The target is a redoxin domain-containing protein from the bacterium Spirosoma. Its modelled binding site centers on a beta sheet: a strand of the 83-residue minibinder sits between two target strands and hydrogen-bonds to both, while the binder's helices and loops rest on the surrounding surface.

Target sequence: MNTECPISQQYVRMLSVLSRQYALSVRFVALFPSKTDTPRLIQAFGKDYGLTFPGRPDAGAKLARQLRARVTPEVVVLDTTGRIRYRGAIDDWYLALGKHRSDVTEPYLPNALNALIAGNEVTVRETEAVGCLIE

Starting binder: GLNFRKVLSKFMRRLGIKYYILFFNGPLVSREEYERRREEYYERYRSVWELADETARNVAEAFVEVYPEYRELYERVKREVAQ

A model of the two together, with the target as the first chain:
Amino acid sequence: MNTECPISQQYVRMLSVLSRQYALSVRFVALFPSKTDTPRLIQAFGKDYGLTFPGRPDAGAKLARQLRARVTPEVVVLDTTGRIRYRGAIDDWYLALGKHRSDVTEPYLPNALNALIAGNEVTVRETEAVGCLIE
Amino acid sequence: GLNFRKVLSKFMRRLGIKYYILFFNGPLVSREEYERRREEYYERYRSVWELADETARNVAEAFVEVYPEYRELYERVKREVAQ
Repeated sequence: MNTECPISQQYVRMLSVLSRQYALSVRFVALFPSKTDTPRLIQAFGKDYGLTFPGRPDAGAKLARQLRARVTPEVVVLDTTGRIRYRGAIDDWYLALGKHRSDVTEPYLPNALNALIAGNEVTVRETEAVGCLIE
Repeated sequence: GLNFRKVLSKFMRRLGIKYYILFFNGPLVSREEYERRREEYYERYRSVWELADETARNVAEAFVEVYPEYRELYERVKREVAQ
């Protein structure tokens, strides 16, 4: 039940802000690998939680497996040469399901984007995401 | 066959896009399947940092599905790379 995952719901607004901030050089695509996330449910999710970039089903979780996504929510940053420049969590807010820090201390995805836009390498290239699983 | 890493690269450069963010929302597999395959997933994830050609194709197709205004440019780039 991916559209019902509270962790994913909380990050959608931050991702929408980042999508607008970097709109000149970065494009975001949301992928919904769960069998139960129909186009109708994805549309409703976007409306309910303020997703401002497009999404679609990832039928059979095909892209998730090809890109080695492990849990959701998880991001993969690709460059134009077909290299993965970052993958993992959006930040370090969650330590486990139901457990989080008092403050974000490592904003992994914003740091990666800032480095890439500045023409620098990403120092933290991979992190382990905390996310929701199908029961 | 067509070199889809080259197609994706040329297509995105024509759009002026430097980076793509793929946000995976929702579970990837059932909890039971994930637990059963956990060791396989960790081994595979450790080593992959470049797209296989088939993956580049699927990324490009997913992109133009959600940004259909770029479909014609994508088809043109495919023809150019095929030459």

All structures and binding changes here are computed predictions, not experimental observations. Each step makes substitutions in the best binder so far, called the baseline.

## Step 1: E50Q and L51E

Binder Glu50 forms a salt bridge with target Arg83, while binder Leu51 rests against target Leu78 and Gly82. With E50Q and L51E, the binder is predicted to bind far less tightly, so the baseline stands.

No reliable bound structure emerges. Losing a charge pair and putting a carboxylate beside a leucine could both be costly.

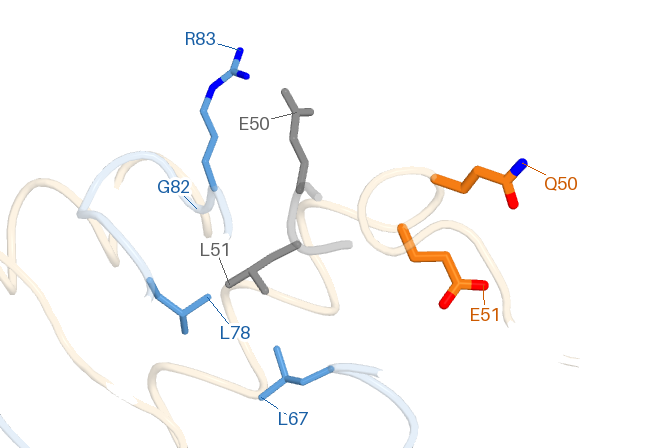
E50Q and L51E, overlaid on the earlier pose near target Leu78, Gly82 and Arg83, with old side chains gray, new ones orange and target residues blue. Dashes in these pictures mark polar contacts in a single prediction; only those that persist from model to model count as bonds in the text.

## Step 2: K18R and F24L

Binder Lys18 pairs backbones with target Ser25, and binder Phe24 nestles among target Leu31, Leu63, Ala64, Leu67 and Ala69. Next to the baseline, the K18R/F24L variant is predicted to bind better, and both substitutions carry forward.

The arginine repeats the lysine's contacts, while the leucine keeps target Leu31, Ala64 and Ala69. A smaller hydrophobic side chain may fit more easily, but the contacts don't clearly explain the gain.

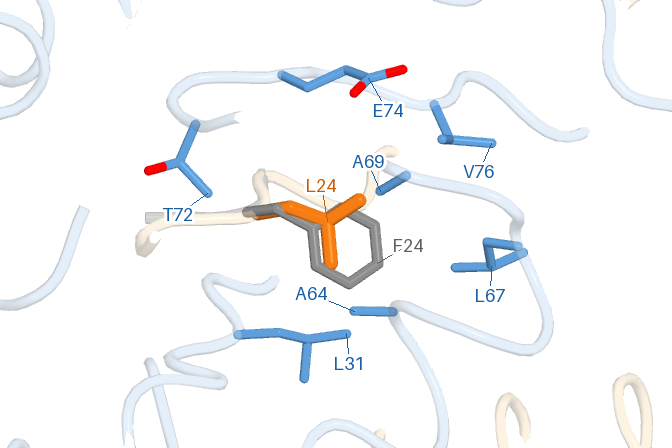
F24L among target Leu31, Ala64, Leu67 and Ala69.

## Step 3: L24K and G26F

Binder Leu24 occupies that nonpolar patch, and the backbone of binder Gly26 hydrogen-bonds to target Thr72. Introduced into this binder, L24K and G26F are a large predicted setback for binding, and neither is kept.

The variant cannot be placed with confidence. Lysine may bury a charge, and phenylalanine may crowd a loop where glycine needs little room.

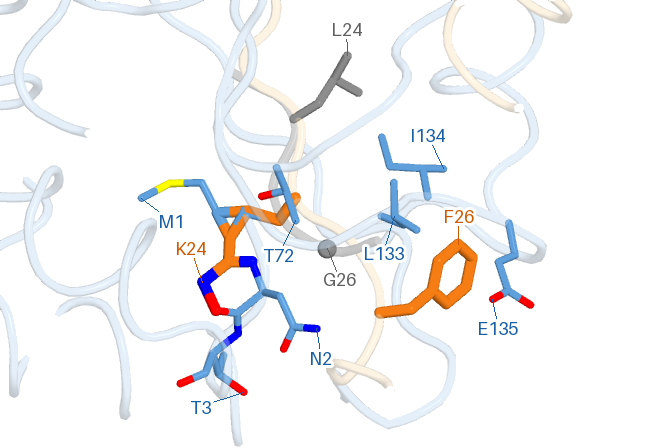
L24K and G26F, with target Met1, Asn2, Thr72 and Ile134.

## Step 4: I21V and L22H

Binder Ile21 contacts target Val26, Phe28, Val77 and Leu113, while binder Leu22 touches target Leu31. The prediction flags I21V with L22H as a possible large affinity loss, and both are dropped.

Backbone pairing survives, but the valine loses target Val26 and Leu113 while gaining Val75. The histidine lies among target Val29, Leu31 and Leu67, probably an uncomfortable home for a polar ring.

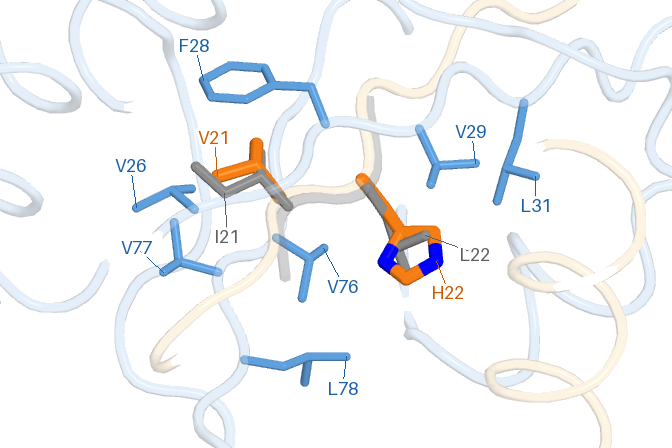
I21V and L22H amid target Val26, Phe28, Leu31 and Val77.

## Step 5: Y19E and Y67R

Binder Tyr19 lies against target Val26, Val77, Asp79, Leu116 and Ile117. Binder Tyr67 touches target Val29 and Pro54. With Y19E and Y67R, the modelled binder appears to bind far less tightly, leaving the baseline unchanged.

There is no trustworthy complex to inspect. Both tyrosines normally hydrogen-bond to the target's backbone, so replacing them likely sacrifices those bonds along with aromatic packing.

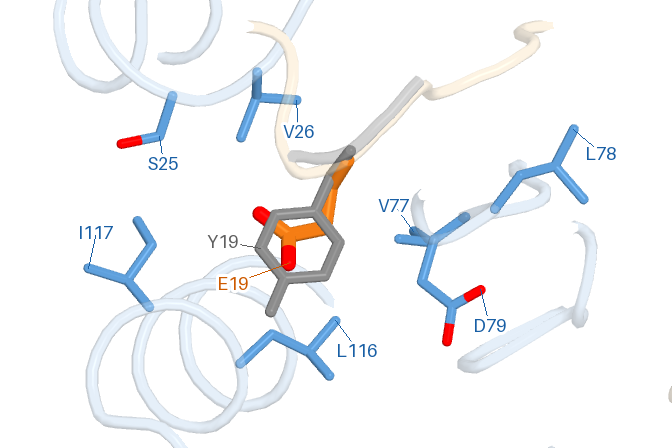
Y19E beside target Val26, Asp79, Leu116 and Ile117.

## Step 6: M12L, N25G, R31K and F63M

Binder Met12 touches target Asp79 and Thr80, and binder Asn25 hydrogen-bonds to target Met1, Asn2, Ser8 and Leu31. The binder's Arg31 forms a salt bridge with target Glu135, and its Phe63 leans on target Arg27. Compared with the baseline, the variant carrying M12L, N25G, R31K and F63M is expected to bind about equally well. It is not adopted.

The glycine only grazes the target, and the lysine loses the salt bridge. A new one between binder Glu54 and target Lys62 may partly compensate.

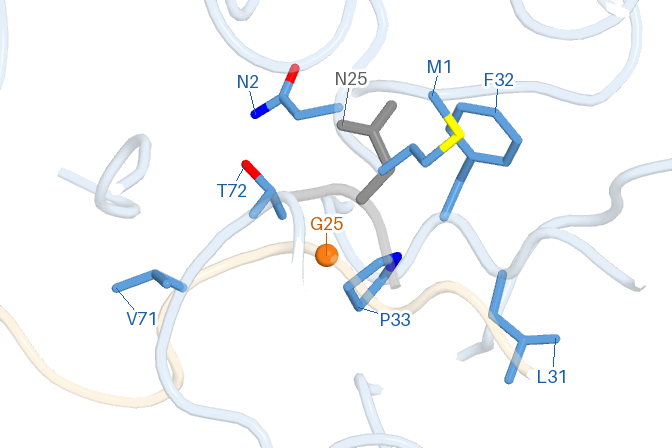
N25G near target Met1, Asn2, Leu31 and Phe32.

## Step 7: M12L and V48I

Binder Met12 again starts against target Asp79 and Thr80, while binder Val48 touches target Arg68. Introduced together, M12L and V48I are a predicted improvement for binding and join the baseline.

The leucine keeps only target Thr80. The isoleucine adds target Leu67 and Ile84, and its backbone hydrogen-bonds to target Arg87. Its extra carbon plausibly fills a gap, although neither substitution is tested alone.

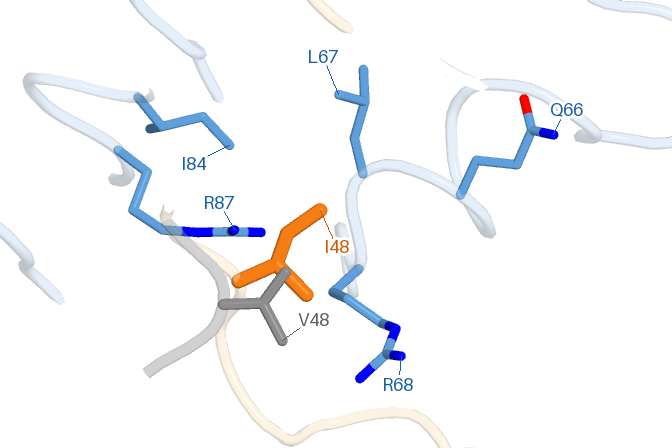
V48I with target Leu67, Arg68, Ile84 and Arg87.

## Step 8: Y20D, P27H, F63Y and Y67F

Binder Tyr20 contacts target Val29 and Leu78, and binder Pro27 meets target Ser34 and the tail from Leu133 to Glu135. Binder Phe63 and Tyr67 both touch target Arg27. Together, Y20D, P27H, F63Y and Y67F are flagged for a possible steep drop in computed affinity and are discarded.

No dependable pose results. Aspartate is a reasonable suspect, being charged and poorly suited to strands, but the phenylalanine at binder position 67 also lacks the hydroxyl for bonding to target Phe28.

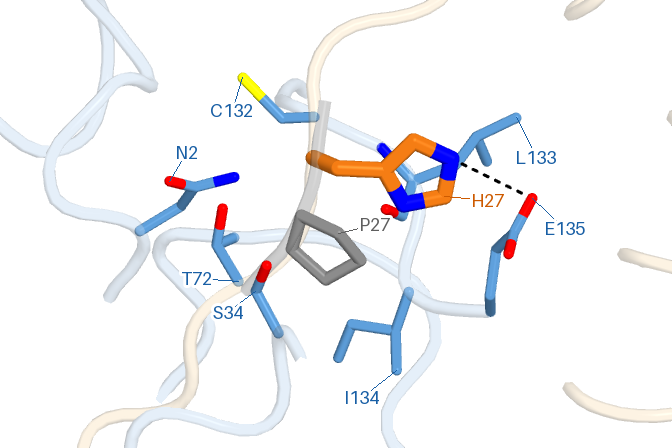
P27H near target Ser34, Leu133, Ile134 and Glu135.

## Step 9: N25G and L28P

Binder Asn25 hydrogen-bonds to target Ser8 and Leu31, and binder Leu28 touches target Cys132. With N25G and L28P, the binder is predicted to bind less tightly, so the baseline holds.

The glycine loses those bonds and merely brushes its surroundings, while the proline meets target Ile134. The end of the binder's strand may be less well anchored in this sequence.

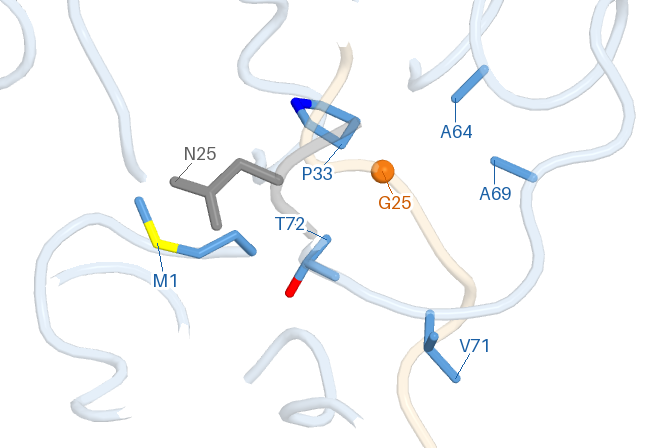
N25G, with the old binder overlaid on the new pose, near target Pro33, Val71 and Thr72.

## Step 10: Y20L and P27E

Binder Tyr20 rests on target Val29 and Leu78, and binder Pro27 on target Ser34 and the tail. Next to the baseline, the Y20L/P27E variant binds about equally well in the prediction and is set aside.

The leucine keeps target Leu78 and trades Val29 for Arg27. The glutamate keeps target Ser34 and pairs backbones with target Leu133. These exchanges may roughly balance.

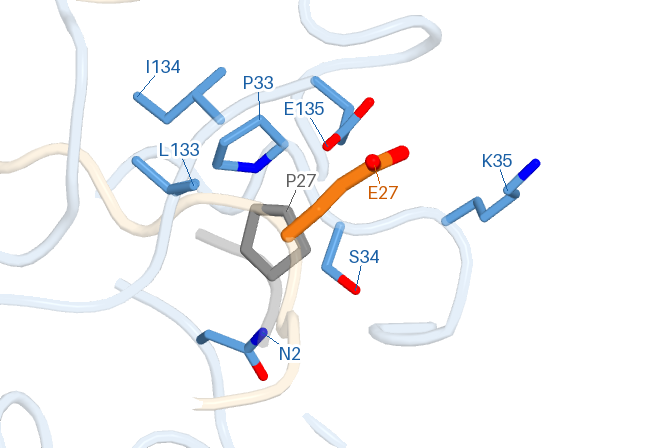
P27E beside target Ser34, Lys35 and Leu133.

## Step 11: L22W and Y67M

Binder Leu22 sits among target Val29, Leu31 and Leu78. Binder Tyr67 contacts target Arg27, Val29 and Pro54 and bonds to the backbone of target Phe28. In this binder, L22W and Y67M are a major setback for predicted binding and go no further.

The tryptophan adds target Leu67, while the methionine retains only target Arg27. Losing the tyrosine's hydrogen bond and packing may be responsible, as may strain from the bulky tryptophan.

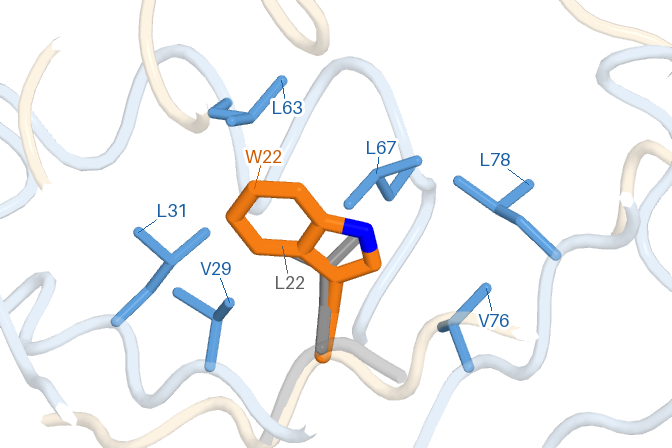
L22W among target Val29, Leu31, Leu67 and Leu78.

## Step 12: S9E, Y20L, N25G and L28P

Binder Ser9 hydrogen-bonds to the backbone of target Thr80. As before, the binder's Tyr20 touches target Val29 and Leu78, its Asn25 bonds to target Ser8 and Leu31, and its Leu28 meets target Cys132. The prediction flags S9E, Y20L, N25G and L28P as a possible affinity gain, and all four enter the baseline.

The glutamate lies against target Thr80 and Thr81, the leucine against target Arg27 and Leu78, and the proline against target Glu4, Cys5 and Cys132. This time the glycine preserves the backbone bond to target Leu31. Adding S9E and Y20L thus reverses the result of step 9, perhaps by helping the strand stay paired.

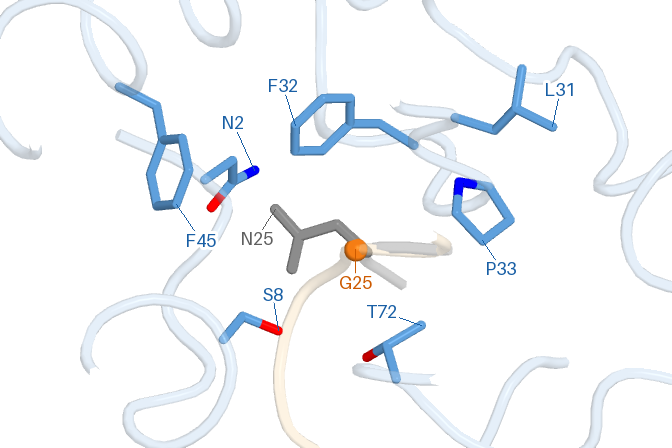
N25G near target Ser8, Leu31 and Phe32.

## Step 13: I21T and I48R

Binder Ile21 contacts target Val26, Phe28 and Val77, and binder Ile48 contacts target Leu67, Arg68 and Ile84. With I21T and I48R, the binder is expected to bind less tightly, and neither is retained.

The threonine stays paired but swaps target Val26 for Val75, while the arginine only skims target Ile84. A hydroxyl among nonpolar residues and a positive charge near target arginines could each contribute.

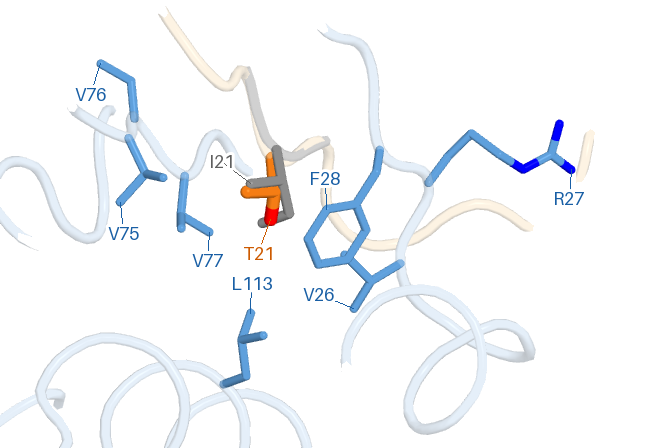
I21T amid target Val26, Phe28, Val75 and Val77.

## Step 14: I17V and Y42L

Binder Ile17 touches target Arg27. Binder Tyr42 contacts target Arg70 and Glu128 and bonds to the backbone of target Ala129. Against the baseline, the I17V/Y42L variant is predicted to bind about as well, and it is not kept.

The valine still reaches target Arg27, while the leucine keeps only target Arg70. A new hydrogen bond from binder Tyr70 to target Arg27 may offset the loss.

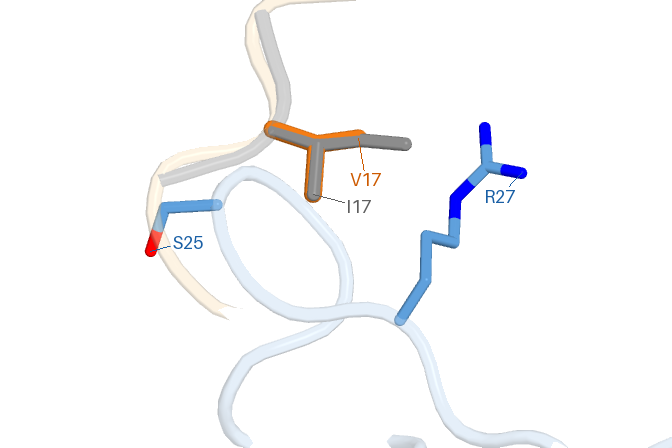
I17V beside target Ser25 and Arg27.

## Step 15: N58D and E61N

Binder Asn58 touches target Leu63 and hydrogen-bonds to target Gln66, whereas binder Glu61 has no lasting target contact. Introduced here, N58D and E61N are a roughly neutral change for predicted binding, so the baseline stays.

The aspartate adds a salt bridge to target Lys62, as does binder Glu54. However, binder Arg57 now sits near that lysine too, and their repulsion may cancel the benefit.

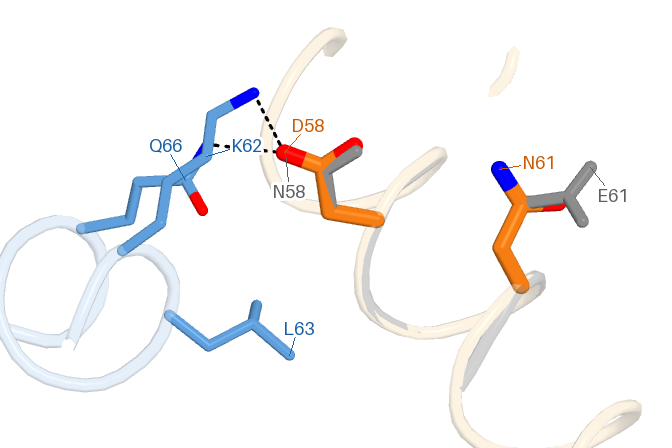
N58D and E61N with target Lys62, Leu63 and Gln66.

## Step 16: R31Y and E54N

Binder Arg31 now rests on target Leu97, and binder Glu54 just grazes target Gln66. R31Y with E54N is flagged as possibly making no difference to computed affinity, and the pair is left behind.

The tyrosine adds target Ala96, while the asparagine remains marginal. Both positions probably lie at the forgiving rim of the interface.

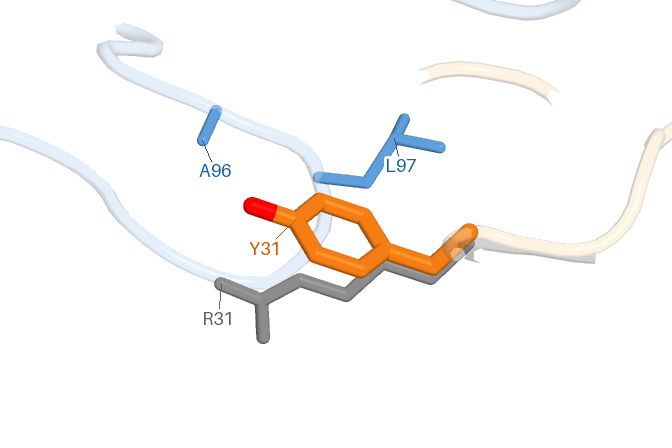
R31Y next to target Ala96 and Leu97.

## Step 17: P27E and V59I

Binder Pro27 now contacts only target Ser34, and binder Val59 lightly brushes target Leu63 and Leu78. Next to the baseline, the P27E/V59I variant is predicted to bind better, and both substitutions are kept.

The glutamate meets target Pro33 and pairs backbones with target Val71, while the isoleucine's contacts remain faint. A reseated loop may help, but P27E was also part of a neutral pair in step 10, so V59I or the intervening substitutions may matter.

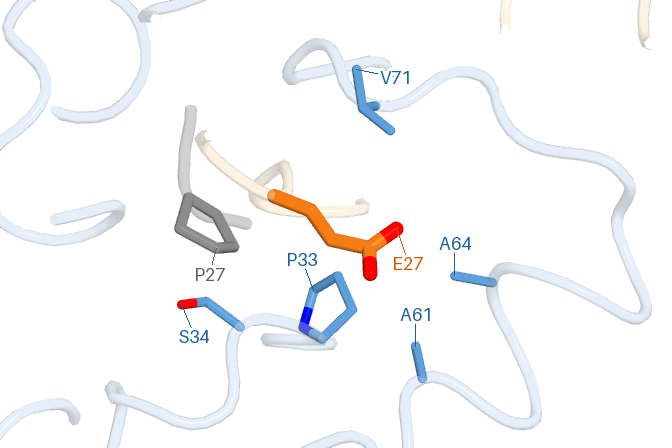
P27E, with the old binder overlaid on the new pose, near target Pro33, Ser34 and Val71.

## What the target wants

The best design overall comes from step 17: GLNFRKVLEKFLRRLGIRYLILFLGGEPVSREEYERRREEYYERYRSIWELADETARNIAEAFVEVYPEYRELYERVKREVAQ

It carries S9E, M12L, K18R, Y20L, F24L, N25G, P27E, L28P, V48I and V59I. Its interface is modelled with confidence, and it is predicted to bind far better than the starting binder.

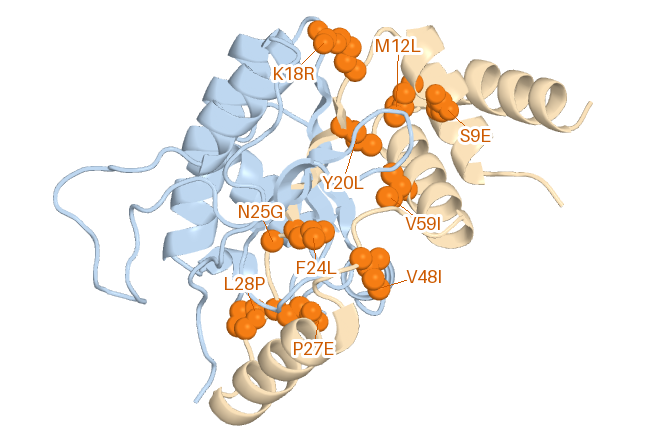
The final complex, with the target pale blue, the binder pale orange and side chains that differ from the start as orange spheres.

The predictions favor a hydrophobic strand at binder positions 19 to 24, paired with the target along both edges. The preferred pattern is tyrosine at 19, leucine or tyrosine at 20, isoleucine at 21 and leucine at 22 and 24, alongside the untested Phe23. Every variant that puts a charged or more polar residue into this strand fares worse, as does the one with tryptophan at 22, though each carries other substitutions too.

Around the strand, the favored binders keep Glu50 by target Arg83, Leu51 on target Leu78 and Tyr67 bonded to target Phe28. Binder Trp49, never varied, lies against target Ile84 and Arg87. Isoleucine looks preferable to arginine at binder position 48, although it makes no steady contact in the final model.

The binder's loop positions 25, 27 and 28 depend on context and are best judged in combination, while positions 17, 31, 42, 54, 58 and 61 appear to tolerate the replacements tried. Above all, the predictions favor preserving backbone pairing and snug nonpolar packing, and avoiding charge or excess bulk where the binder meets the target's sheet.